Recognition of a charged helix and strand surface on a DUF3168 protein

A surface rich in charged side chains is an awkward one to bind. Its ionic groups are already well solvated, so a partner must replace the water it displaces with suitably placed charges and hydrogen bonds, while finding enough nonpolar surface to bury. The site considered here, on a DUF3168 domain-containing protein from Lactobacillaceae, poses this problem: acids and arginines lie among hydrophobic residues across a helix, neighbouring strands and loops. The partner is a helical minibinder of 87 residues. Nothing here has been tested at the bench, and all structures and effects on binding are a model's predictions.

Target sequence: MATSYDYSILYKTFSRLIKSRLNLVMIELYGNGKPPEPPFVAFDIVAPKIPTNYLEDDRTFEAVVSFTIYAKTKLQALNYCNQLRAVLGDLASRDIYEDNDIVMVERMQVQPRYVEESNNYAFMFGFDMRLRLWETYEDNGEGMIEHVKYKEDTK

Starting binder sequence: SLPDALEADANELRRLMQQVNDQGKLEDKEANSMYDILVRAKRRLRASAAAEAAGRSSLTESEREDINRLRRQLQENAAQLRSKLAQ

In silico complex, binder last:
Amino acid sequence: MATSYDYSILYKTFSRLIKSRLNLVMIELYGNGKPPEPPFVAFDIVAPKIPTNYLEDDRTFEAVVSFTIYAKTKLQALNYCNQLRAVLGDLASRDIYEDNDIVMVERMQVQPRYVEESNNYAFMFGFDMRLRLWETYEDNGEGMIEHVKYKEDTK
Amino acid sequence: SLPDALEADANELRRLMQQVNDQGKLEDKEANSMYDILVRAKRRLRASAAAEAAGRSSLTESEREDINRLRRQLQENAAQLRSKLAQ
């Protein structure tokens, strides 16, 4: 039985969250087009599917994503990066992840970063996050009712 | 079975609540565990609802009643744990 995952949900989720919570633009690292003026966040999926020997559900997998702040000064980059790491780990963000079937497993430490084409123009700090994700069941010829709401008690 | 899986999830959340009460502070590990349980339970419930909508469900009325009770219990346990994690 084939399963798959639409990685664009990760980009959409984090891009919207970062814009709404921090008023920063998130771009794909090495994406097309001219990067925006600093400060901004570059996003990359550095390990899209990690073998997981300890998971019980055969649709469950883990991935590592990476966030890098580009800023005009070193302290600005570090401060934004710390703020980003704090926001992405708070309960409001975790609720948003849950809405999208994403679980944050680990937030790694903030480190200075170097990206070849950007080293001359911006200061960079970043961190990685390990995520637990669930593949979508592929149903040959069948539509899926993946958004059927649960019945809830009325208030 | 779905009721058994949901009961296990509810019990795990209760155990997490006790751990958080005992240690008295927020840790990423407890939050990660709570949301992992919630996503797993939600996916099971979603799959069950899809099977019923497609006419493929074999759930008895007693099982449906158990599932509804356990869903409410999961929601209640999660709300309590969220309150502790927000401190």

The binder initially lays its second helix across the site. Asp28, Asn32 and Tyr35 meet the region around the target's Arg94, Val39 sits by the target's Val103 and Trp134, and Lys42, Arg43 and Arg46 gather around the target's loop residue Asp101. Each candidate carries mutations in the binder and is compared with the parent, the best design up to that point.

(1) Y35E is expected to reduce affinity greatly. In the parent, Tyr35 of the second helix rests against the target's Arg94, Asp95 and Glu98 and hydrogen-bonds to Asp95. With glutamate there, no reliable binding mode is found. The likely reason is that the mutation both removes a broad aromatic surface and brings a negative charge to an acidic stretch of the target helix.

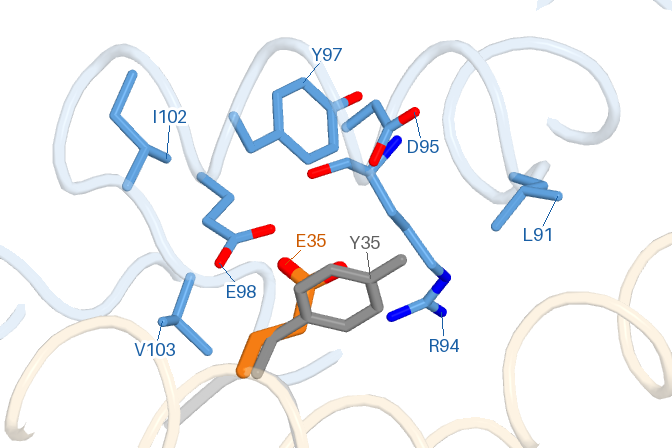
Y35E beside the target's Arg94, Asp95 and Glu98, with the old side chain in gray, the new one in orange and target residues in blue. In every panel, a dashed line is a polar contact in that particular model; a bond that most other predictions lack is treated as absent in the text.

(2) The candidate with D28L, L45I and R46W ranks far lower. These second-helix mutations remove the charges that pair Asp28 with the target's Arg94 and Arg107, and Arg46 with the target's Asp101; Leu45 has no persistent contact to lose. The model cannot place the candidate with confidence. Loss of ionic pairing at both ends of the binding face is a plausible cause, although the mutations cannot be judged separately.

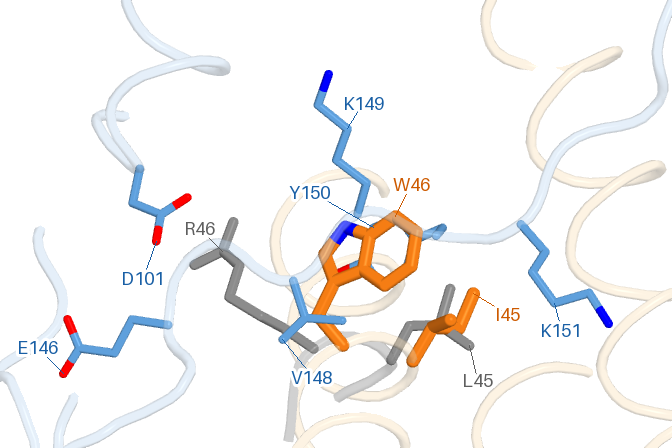
R46W and L45I, overlaid on the parent's pose, near the target's Asp101, Val148 and Tyr150.

(3) Together, D28M, Q75K and L85M are expected to reduce affinity. Met28 only grazes the target's Arg94 and Val105, with none of the aspartate's salt bridges. On the third helix, Met85 brushes the target's Leu91, against which leucine sits firmly, while Lys75 finds a new ionic partner in the target's Asp153. Elsewhere, the binder's Ala31 leaves the target's Arg94, and Tyr35 replaces Val39 against the target's Val103. The new salt bridge apparently cannot offset the combined losses.

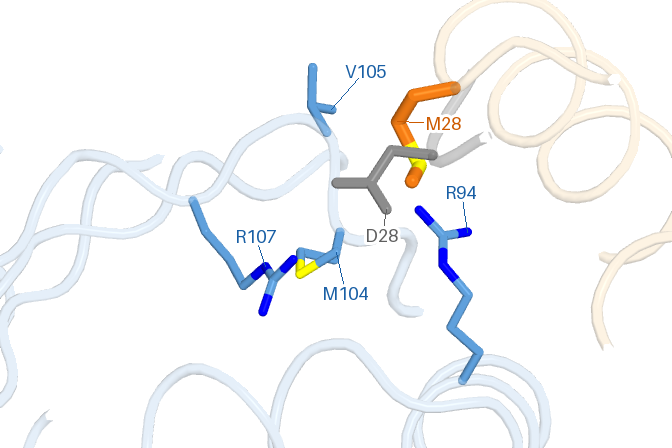
D28M with the target's Arg94, Val105 and Arg107.

(4) A large drop in rank follows A31D, V39H and A53W, all in the second helix. The parent's Ala31 lies against the target's Arg94, and Val39 nestles among the target's Glu98, Asp101, Val103 and Trp134, whereas Ala53 makes no lasting contact. No dependable pose emerges. Larger, more polar groups at the two contact positions may be costly to bury, but no one mutation is isolated.

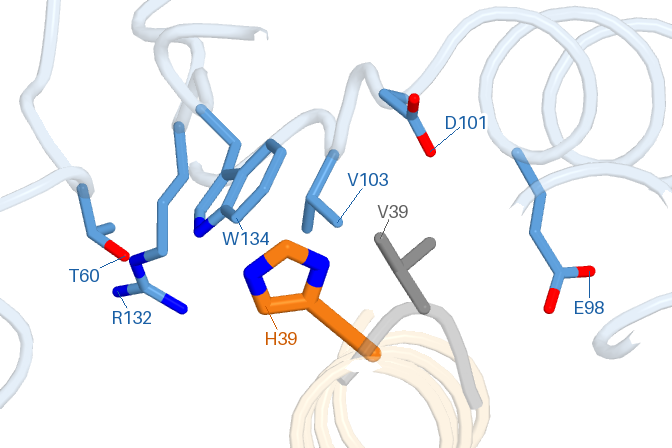
V39H among the target's Glu98, Asp101, Val103 and Trp134.

(5) Combining D28W, N32V and D36W is expected to reduce affinity sharply. Besides the ion pairs of Asp28, the second helix gives up the salt bridge from Asp36 to the target's Arg132, and the hydrogen bonds from Asn32 to the target's Arg94 and the backbone of Met104 and Val105. The binding mode becomes uncertain. Hydrophobic bulk seems a poor substitute for this polar network.

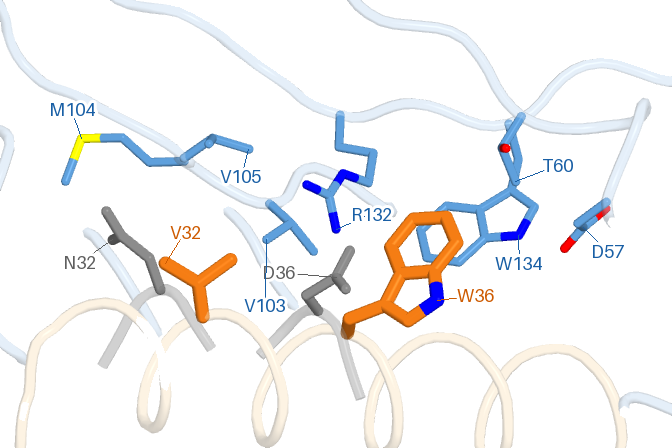
N32V and D36W near the target's Met104, Val105 and Arg132.

(6) With D28N, Y35F and R46F, the candidate ranks much lower. It lacks the charges that engage the target's arginines and Asp101, as well as the hydroxyl that can bond to the target's Asp95. The binder moves to another surface, where Asn28 meets the target's Pro51, Phe35 its Val46, Ala47 and Pro48, and Phe46 a patch including its Ile27, Phe40 and Tyr70. The move suggests that these polar groups collectively help to specify the original site.

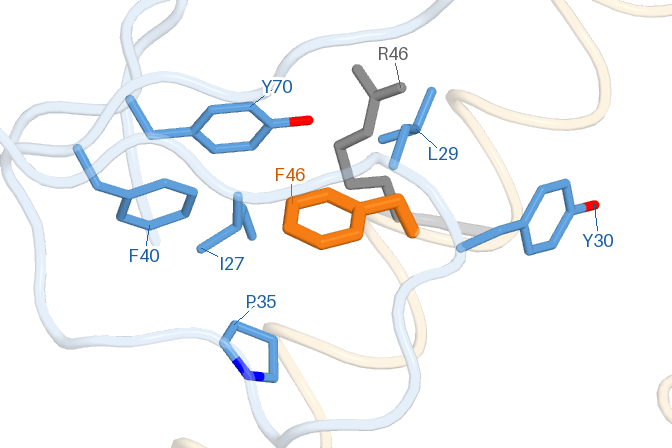
R46F by the target's Ile27, Leu29, Phe40 and Tyr70, with the parent overlaid on the candidate's pose.

(7) R46K leaves the rank essentially unchanged, and the parent is kept. Arg46 forms a salt bridge with the target's Asp101, but lysine holds no stable contact. That particular bridge therefore appears dispensable, at least when a long, positively charged side chain remains.

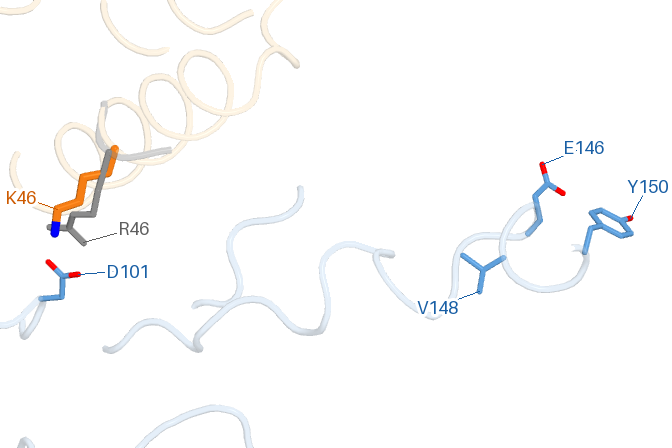
R46K near the target's Asp101 and Glu146.

(8) V39M is expected to have little effect on affinity and is not retained. Methionine touches the same target residues as valine: Glu98, Asp101, Val103 and Trp134. The pose shifts, so that the binder's Lys42 takes over from Arg82 in pairing with the target's Glu98, Arg82 settles against the target's Leu91, and Arg43 lets go of the target's Asp101. A flexible nonpolar chain seems to fit, with gains and losses roughly balanced.

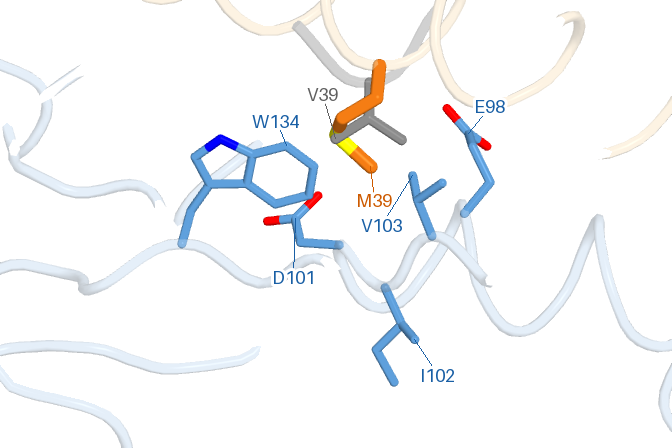
V39M with the target's Glu98, Asp101, Val103 and Trp134.

(9) The N32W candidate ranks lower. Tryptophan lies against the target's Val103, Val105 and Arg132, but loses the hydrogen bonds that asparagine makes to the target's Arg94 and strand backbone. The binder's Tyr35 gains contact with the target's Val103, while Arg43 no longer packs against the target's Asp101. This single mutation suggests that satisfying the strand's polar groups matters more than covering them with a large ring.

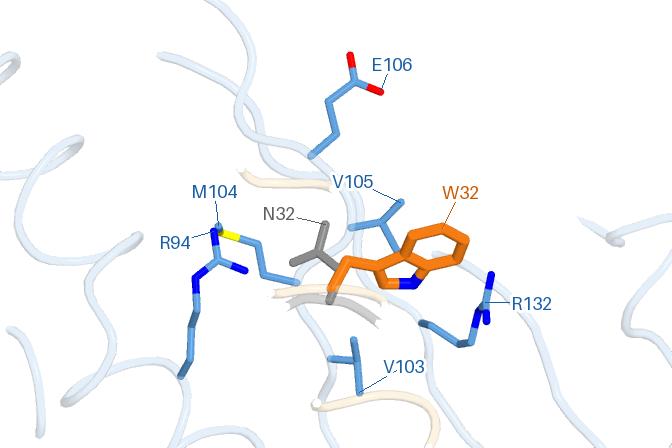
N32W beside the target's Arg94, Val103, Met104, Val105 and Arg132.

(10) A86L ranks about level with the parent, which stays in place. At the end of the third helix, alanine scarcely reaches the target's Leu91; leucine packs against it, with a shift in pose. The added contact is chemically well matched, but perhaps too peripheral to matter.

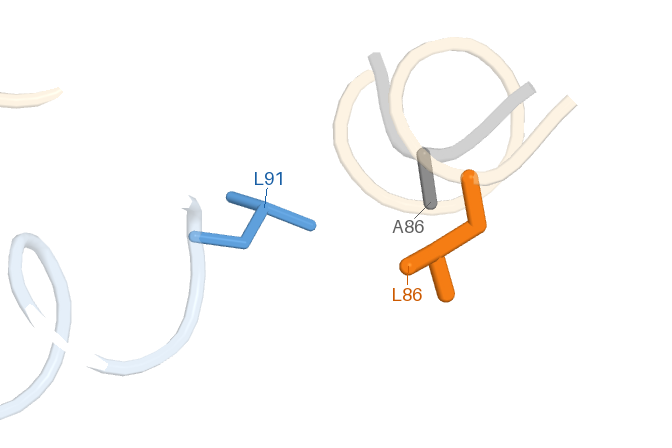
A86L next to the target's Leu91.

(11) Y35Q, V39M and R46V together are expected to reduce affinity severely. The candidate loses the aromatic ring lying on the target helix and the positive charge facing the target's Asp101, and has no convincing pose. Since V39M alone is tolerated, suspicion falls on the other two mutations.

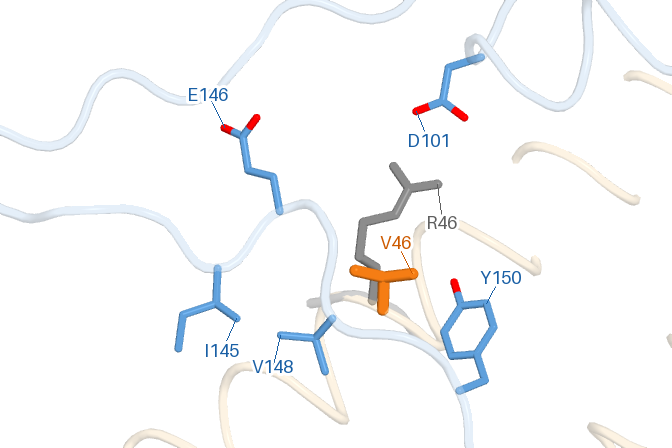
R46V, overlaid on the parent's pose, near the target's Asp101 and Val148.

(12) The second-helix set D28A, L45H and A49V ranks far lower. None of the new side chains holds a contact, so the ion pairs of Asp28 and the faint touch of Ala49 on the target's Val148 disappear. The binder's Ala31 and Asn32 also release the target's Arg94, and Val39 leaves the target's Val103, although Lys42 gains a salt bridge to the target's Glu98. Removing the acid may loosen the area around Arg94, but the other mutations could contribute.

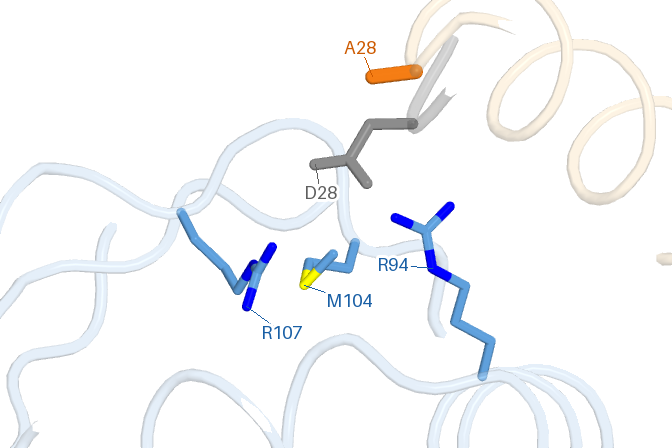
D28A with the target's Arg94, Met104 and Arg107.

(13) On its own, R46V is expected to reduce affinity greatly. The salt bridge to the target's Asp101 is no longer possible, and no trustworthy pose remains. Lysine loses the same bridge without penalty, so the bridge alone is not the explanation. Valine may suffer because it removes positive charge near an acidic loop, or because its branched side chain is less suited to a helix. This mutation could also suffice to explain candidate 11.

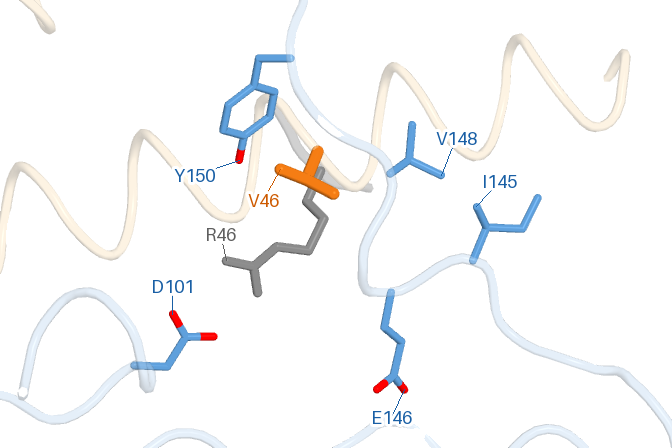
R46V alone, superposed on the parent's pose, with the target's Asp101, Glu146 and Val148.

(14) No appreciable change in rank comes from A86V, and it is not carried forward. Like alanine, valine only skims the target's Leu91. Together with A86L, this suggests that the position is fairly indifferent to aliphatic size.

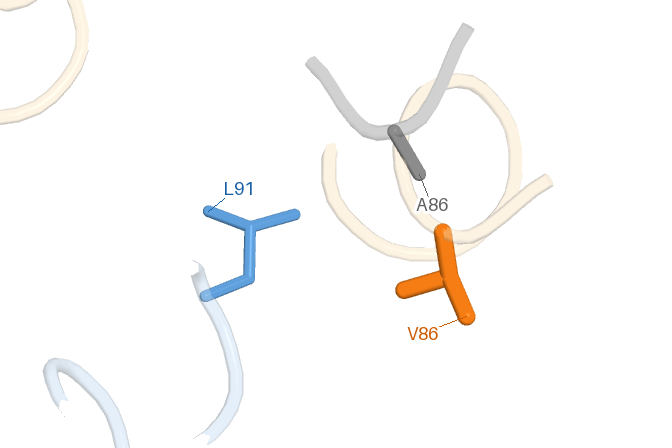
A86V next to the target's Leu91.

(15) A5R is expected to enhance affinity, and this candidate becomes the parent. Position 5 is in the first helix, and neither alanine nor arginine there keeps a contact with the target. The contacts thus offer no explanation; long-range attraction to the target's acids is one possibility.

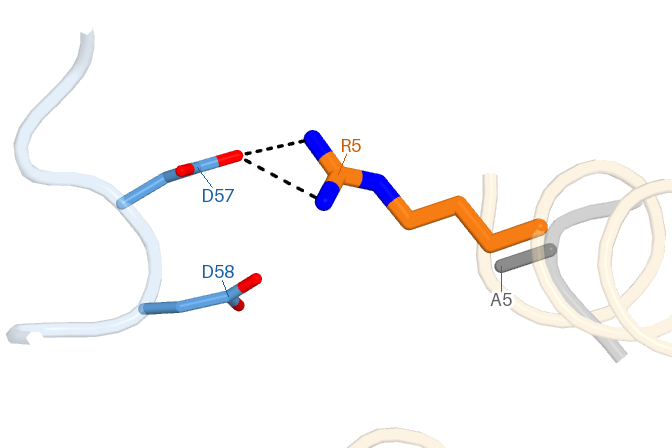
A5R with the target's Asp57 and Asp58.

(16) Adding V20A, D28E and I37V gives a candidate that ranks higher than the Arg5 parent and replaces it. Glu28 keeps the negative charge and lies along the target's Arg107 in a salt bridge, but no longer pairs with Arg94. Position 20, in the first helix, and position 37, in the second, make no steady target contact before or after. The pose shifts: the binder's Arg14 pairs with the target's Glu98, and its Asn21 and Tyr35 reach the target's Leu91. In exchange, the binder's Asn32 and Lys42 lose hydrogen bonds to the target backbone at Met104 and Glu98, respectively, and Tyr35 stops packing against the target's Asp95. Recruiting the first helix may account for the gain, which belongs to the mutations as a group.

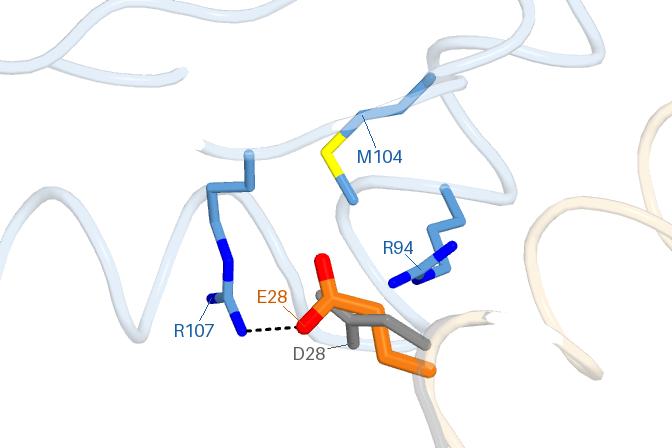
D28E with the target's Arg94, Met104 and Arg107.

This last candidate, carrying A5R, V20A, D28E and I37V, is the best overall. It ranks far higher than the starting binder, and its interface is predicted with confidence.

Final binder sequence: SLPDRLEADANELRRLMQQANDQGKLEEKEANSMYDVLVRAKRRLRASAAAEAAGRSSLTESEREDINRLRRQLQENAAQLRSKLAQ

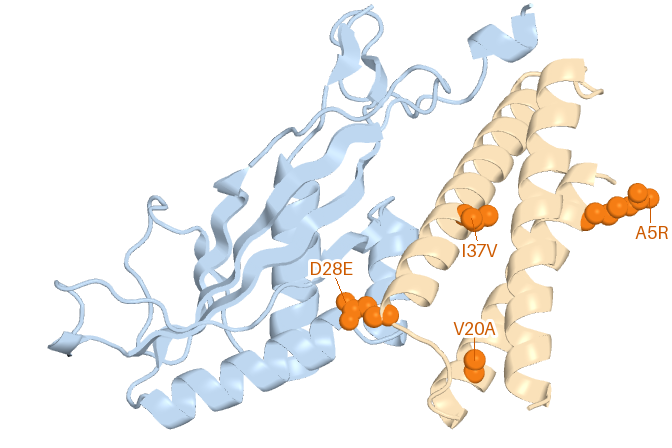
The final complex, with the target in pale blue, the binder in pale orange and side chains that differ from the start as orange spheres.

The predictions favor a binder whose second helix matches the target's charges around a modest nonpolar centre. At one end, the target's Arg107 and Arg132 are met by acids at binder positions 28 and 36, although neither position is varied alone. Between them, Asn32 supplies a compact amide for the target's Arg94 and Val105 backbone. Tyr35 covers the target's Leu91, Arg94 and Glu98 and hydrogen-bonds to its Asp95, while valine or methionine at binder position 39 suits the target's Val103 and Trp134.

The acidic side of the site is matched by basic residues. In the final model, the binder's Arg14 and Lys42 pair with the target's Glu98, Arg40 with its Asp58, and Arg43 and Arg46 with its Asp101; lysine also serves at position 46. Arginine at binder position 5 is favored without a direct contact. The predictions argue against an acid at binder position 35, tryptophan at 32, valine at 46, and exchanging several interface charges for hydrophobic groups at once, and they show no benefit from extra aliphatic bulk at 86.